Student: A proline sits in a loop of this target, right where the binder meets it. The target is a bacterial 2-(1,2-epoxy-1,2-dihydrophenyl)acetyl-CoA isomerase, and the binder is a 113-residue nanobody.

The target sequence is: MSATQMQLGDVAVSIEDGIATLTLDRRPHNAITTETAVALAEFFRSAAERSDVRVVLLTAAGPIFCAGADIGDMSGIAERTTLDYRNGYTAHTKLFEAMWETEVPVISAVGGKVAGIGWMLALLADLVVADQDVRWTHTFTRRGMVPHAGDPYFLTRLIPFRRLMEISLLSDGVSGSTLEEWGIVNRAVPADAVVATARELAERLAVGPTRSLGMTKQLYRRALDLPIQAALTDERASVALIATTHDRAEGLAAFVEGRPPVFLGR

The starting nanobody is: DVQLVESGGGLVQPGGSLRLSCAASESISNIIVMAWYRQGPGEQRELVAVIFGPDFRYYADSVKGRFTISRDNAKNMVYLLMSNLRPEDTAVYYCNRDPNAPWGQGTQVTVSS

What surrounds that proline?

Tutor: It is target P28, flanked by R26, R27 and H29, with another loop supplying P63 and I64. Numbering is sequential along each chain, with no antibody scheme. All the structures and binding outcomes here are computational estimates, and none has been measured.

Student: Binder V33, in CDR1, rests against target P28, H29 and I64. What does V33→A do?

Tutor: It is predicted to be very harmful, and the variant has no reliable bound arrangement. Alanine lacks two of valine's carbons, so it probably leaves a gap between the two target loops.

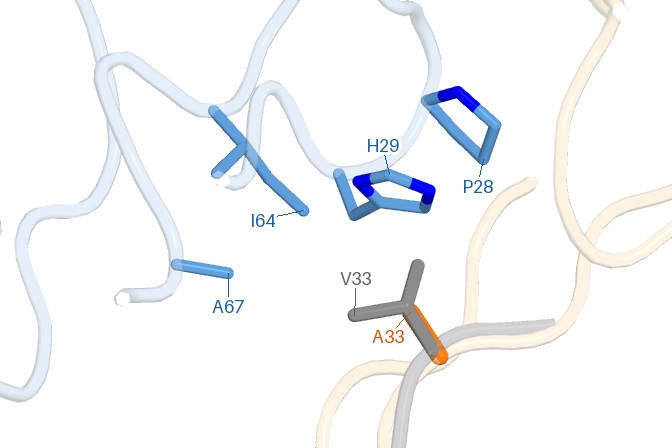
V33→A laid onto the parent's pose, with the old side chain gray, the new one orange, and target P28, H29, I64 and A67 blue. In every panel, a dashed line is a polar contact in that particular model; the text goes by what most predictions agree on, which may be fewer bonds.

Student: Binder D55, in CDR2, has no consistent contact with the target. What about D55→N?

Tutor: Predicted affinity is far lower, and the nanobody cannot be placed with confidence. The contacts don't explain this. Asparagine keeps roughly the shape but drops the charge, which may matter for longer-range attraction or the loop's conformation.

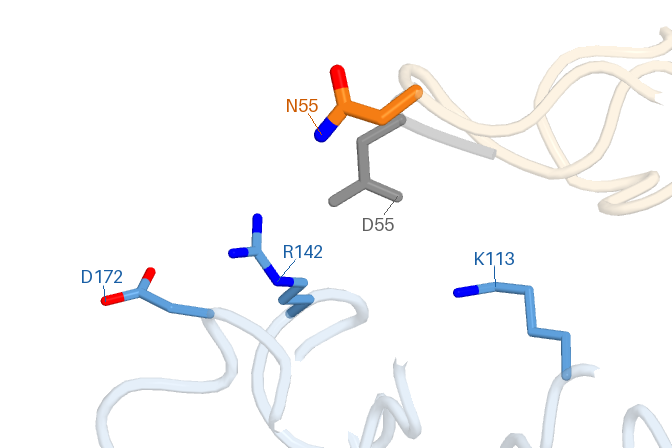
D55→N, shown with target K113, R142 and D172.

Student: Binder I32, in CDR1, lies against target R143. How does I32→D fare?

Tutor: Predicted binding is improved. The aspartate forms a salt bridge with R143, and a negative partner likely suits that arginine better than a hydrocarbon does. D32 joins the parent sequence, the best design so far, against which each new variant is compared.

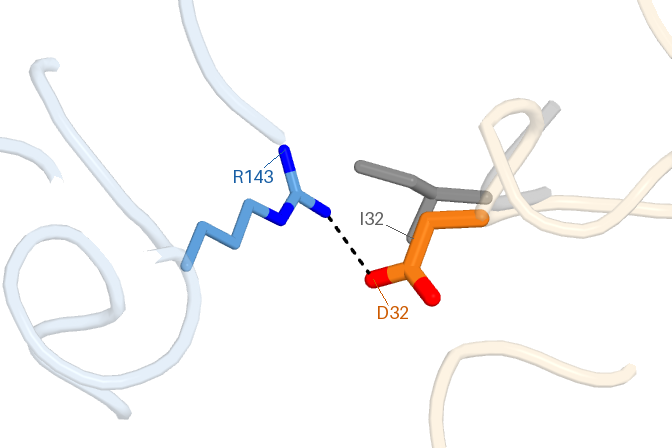
I32→D, shown with target R143.

Student: Binder E26, also in CDR1, has no lasting partner on the target. Does reversing its charge with E26→R matter?

Tutor: Predicted binding is essentially unchanged. The arginine finds no regular partner either, which may be why both charges are tolerated. The parent sequence keeps E26.

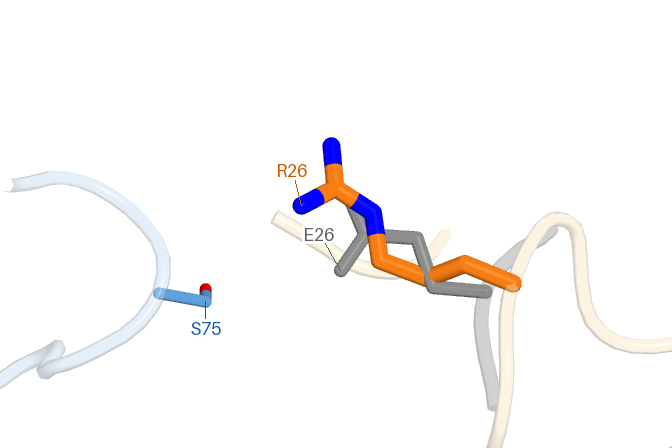
E26→R in the binder, shown with target S75.

Student: Binder F56, in CDR2, covers target P63, I64 and K113. What happens with F56→D?

Tutor: The variant is much less likely to bind, by the model. D56 makes a salt bridge with K113, and binder L47 gains contact with target P28. But the ring's packing is gone, binder A35 loses target P28, and binder F52 loses target I64 and A67. A charge pair apparently cannot replace a broad nonpolar surface here.

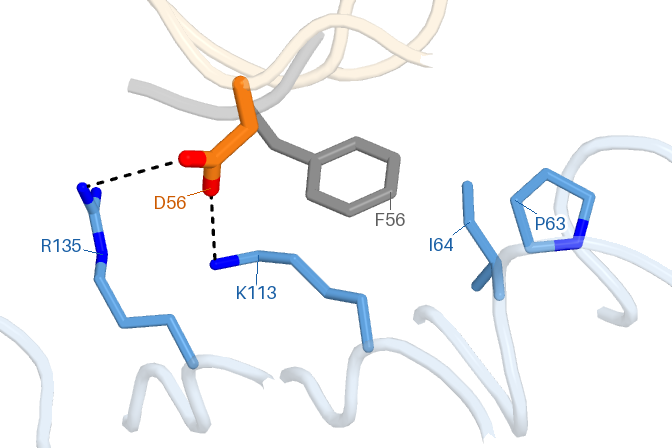
F56→D, shown with target P63, I64, K113 and R135.

Student: Binder R97, in CDR3, only grazes target P28 and H29. What comes of R97→W?

Tutor: It is predicted to be helpful, and W97 is carried forward. Tryptophan brushes the same residues just as lightly, while binder D98 loses its packing against H29, so the contacts don't account for the gain. Removing a positive charge near an arginine-bearing target loop might help, as might better support for CDR3.

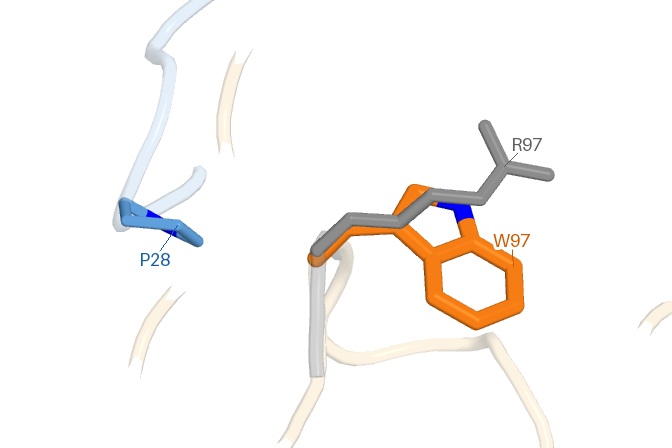
R97→W, shown with target P28.

Student: Binder N100, in CDR3, makes only glancing contact with target R26. And N100→R?

Tutor: This substitution is predicted to boost binding. The arginine forms salt bridges with target D10 and E35 and lies along target R26. That brings two positive charges close, but reaching the acidic residues seems to outweigh the repulsion. The parent sequence now carries D32, W97 and R100.

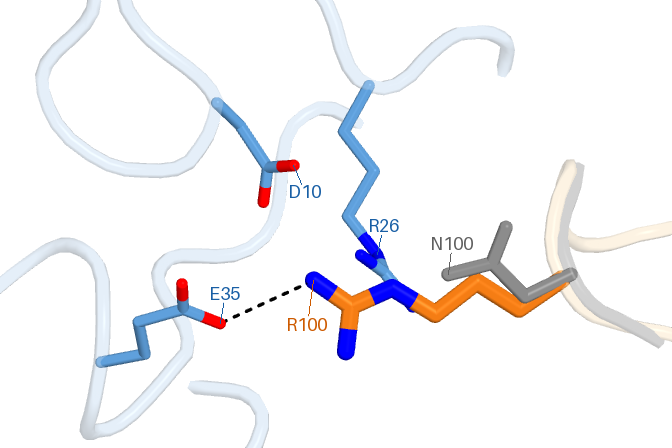
N100→R, shown with target D10, R26 and E35.

Student: In this parent sequence, binder D55 just brushes target R142. What does D55→I give?

Tutor: Predicted binding is reduced, and isoleucine makes no consistent target contact. Both asparagine and isoleucine remove the negative charge, so attraction to nearby basic residues is a plausible role for D55, though so faint a contact is thin evidence.

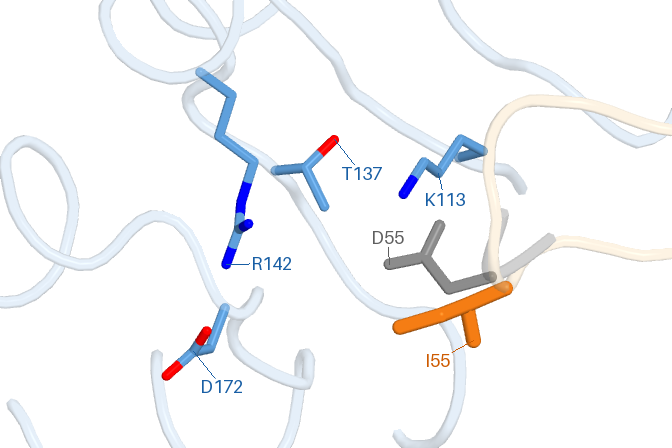
D55→I, shown with target K113, T137, R142 and D172.

Student: Back at binder F56, with its ring over target P63, I64 and K113, how does F56→I do?

Tutor: It is predicted to diminish binding sharply, and no trustworthy pose emerges. Isoleucine is nonpolar, but shorter and branched. Taken with the aspartate variant, this suggests that the patch needs the reach or flat face of the ring.

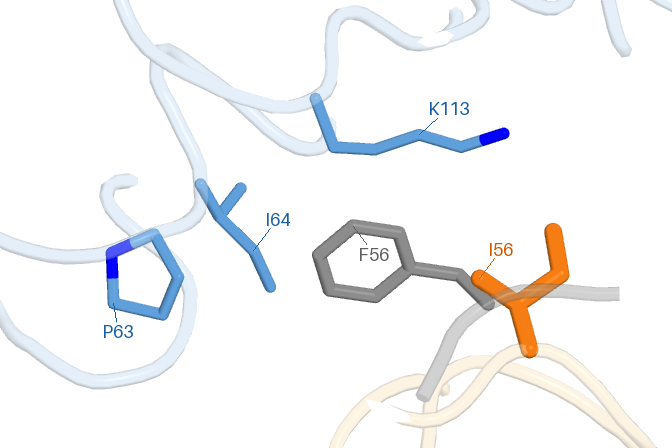
F56→I laid onto the parent's pose, with target P63, I64 and K113.

Student: Binder V33 still touches target P28, H29 and I64. What about V33→L?

Tutor: Predicted affinity is much lower. Leucine keeps P28 and H29 but loses I64. Binder A35 also comes off P28, and binder P99 trades target R26 for P28. The longer side chain probably shifts how the nanobody sits. With alanine also disfavored, the space looks closely matched to valine.

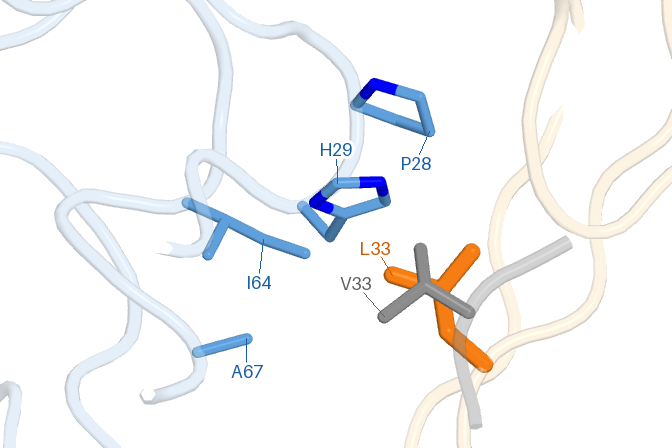
V33→L, shown with target P28, H29, I64 and A67.

Student: Binder F52, in CDR2, nestles among target I64, A67, K113 and A115. What is the effect of F52→H?

Tutor: It is predicted to be harmful. Histidine retains I64, A67 and K113 but loses A115, while binder V50 picks up target P28. A smaller, more polar ring likely fills this largely nonpolar spot less well.

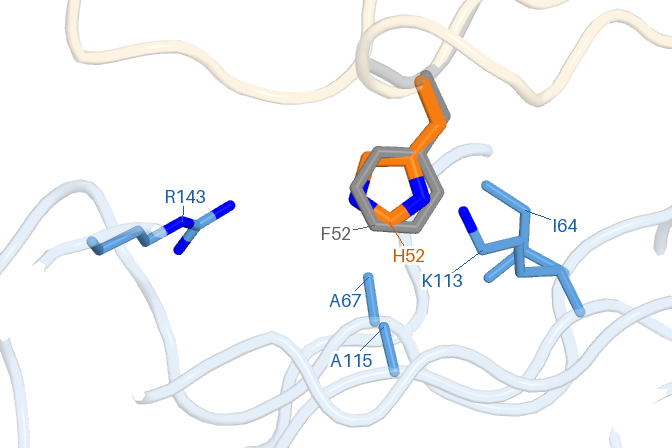
F52→H, shown with target I64, A67, K113, A115 and R143.

Student: And F52→Y, starting from those same phenylalanine contacts?

Tutor: By the model, this variant is less likely to bind than the parent sequence. Tyrosine holds target K113 and A115 but gives up I64 and A67. Making room for its hydroxyl may displace the ring, so neither substitute reproduces phenylalanine's fit.

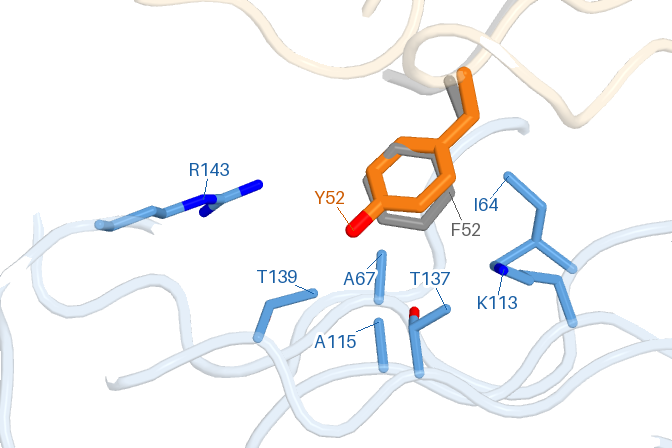
F52→Y, shown with target I64, A67, K113, A115, T137, T139 and R143.

Student: Binder Y58, in CDR2, leans on target P63. What follows from Y58→K?

Tutor: Predicted binding is greatly reduced, and the bound position becomes uncertain. Aromatic rings often pack well against proline. A flexible, charged lysine probably cannot offer a comparable surface.

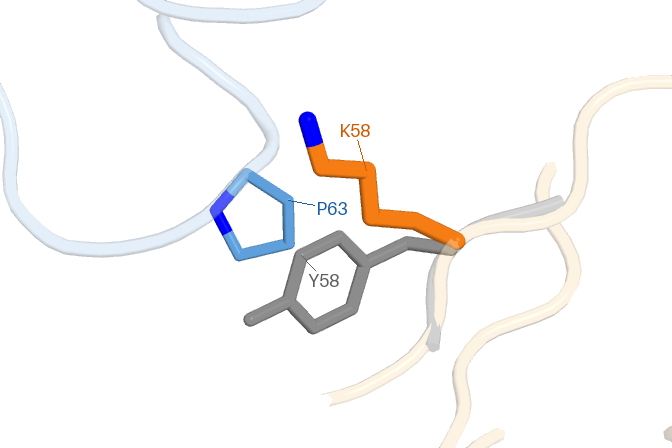
Y58→K laid onto the parent's pose, with target P63.

Student: Binder P99, in CDR3, sits against target R26. How does P99→W turn out?

Tutor: It is predicted to be strongly harmful, leaving no dependable pose from which to read contacts. Tryptophan may be too bulky, or losing proline's rigid backbone may unsettle binder D98 and R100 on either side.

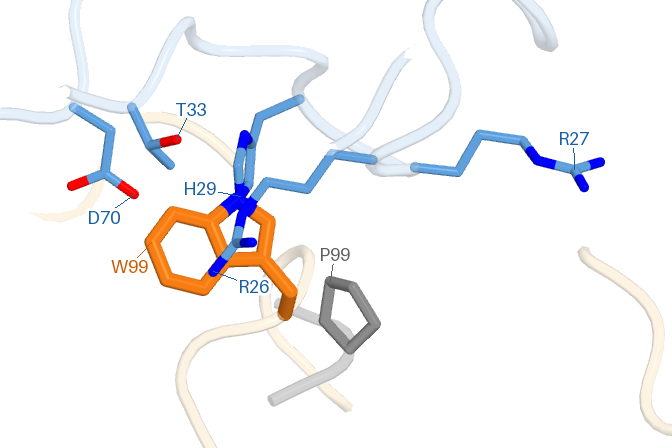
P99→W laid onto the parent's pose, with target R26, R27, H29, T33 and D70.

Student: Which design is best overall?

Tutor: The one combining I32→D, R97→W and N100→R. Its predicted affinity is far higher than the starting nanobody's, and its interface is modelled with confidence.

Its sequence is: DVQLVESGGGLVQPGGSLRLSCAASESISNIDVMAWYRQGPGEQRELVAVIFGPDFRYYADSVKGRFTISRDNAKNMVYLLMSNLRPEDTAVYYCNWDPRAPWGQGTQVTVSS

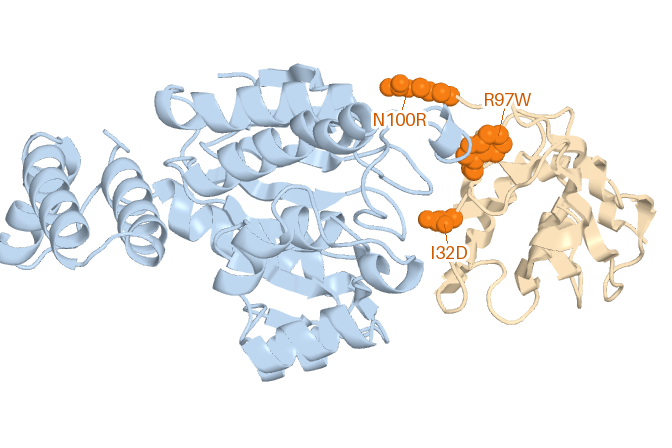
The whole final complex, with the target pale blue, the binder pale orange, and the side chains that differ from the start as orange spheres.

Student: What does this target want from a binder?

Tutor: The predictions favor a closely fitted nonpolar center with matched charges around it. In the center, they favor valine at binder position 33 against target P28, H29 and I64, phenylalanines at 52 and 56 around target I64 and K113, and tyrosine at 58 on target P63. Binder A35 and L47 add packing on target P28 and P63, respectively, though neither is varied here.

Around that, they favor an acidic side chain at binder 32 for target R143, arginine at 100 for target D10 and E35, and proline at 99 against target R26. Binder D98, also never varied, forms a salt bridge with target R26 and a hydrogen bond to H29, despite lying near target D70. Tryptophan at binder 97 and aspartate at 55 are preferred for less clear reasons, while binder position 26 accepts either charge.

They argue against resizing binder V33, replacing the CDR2 aromatic rings, neutralizing D55 or exchanging P99 for a bulky residue. New salt bridges are predicted to help where they leave the central packing intact.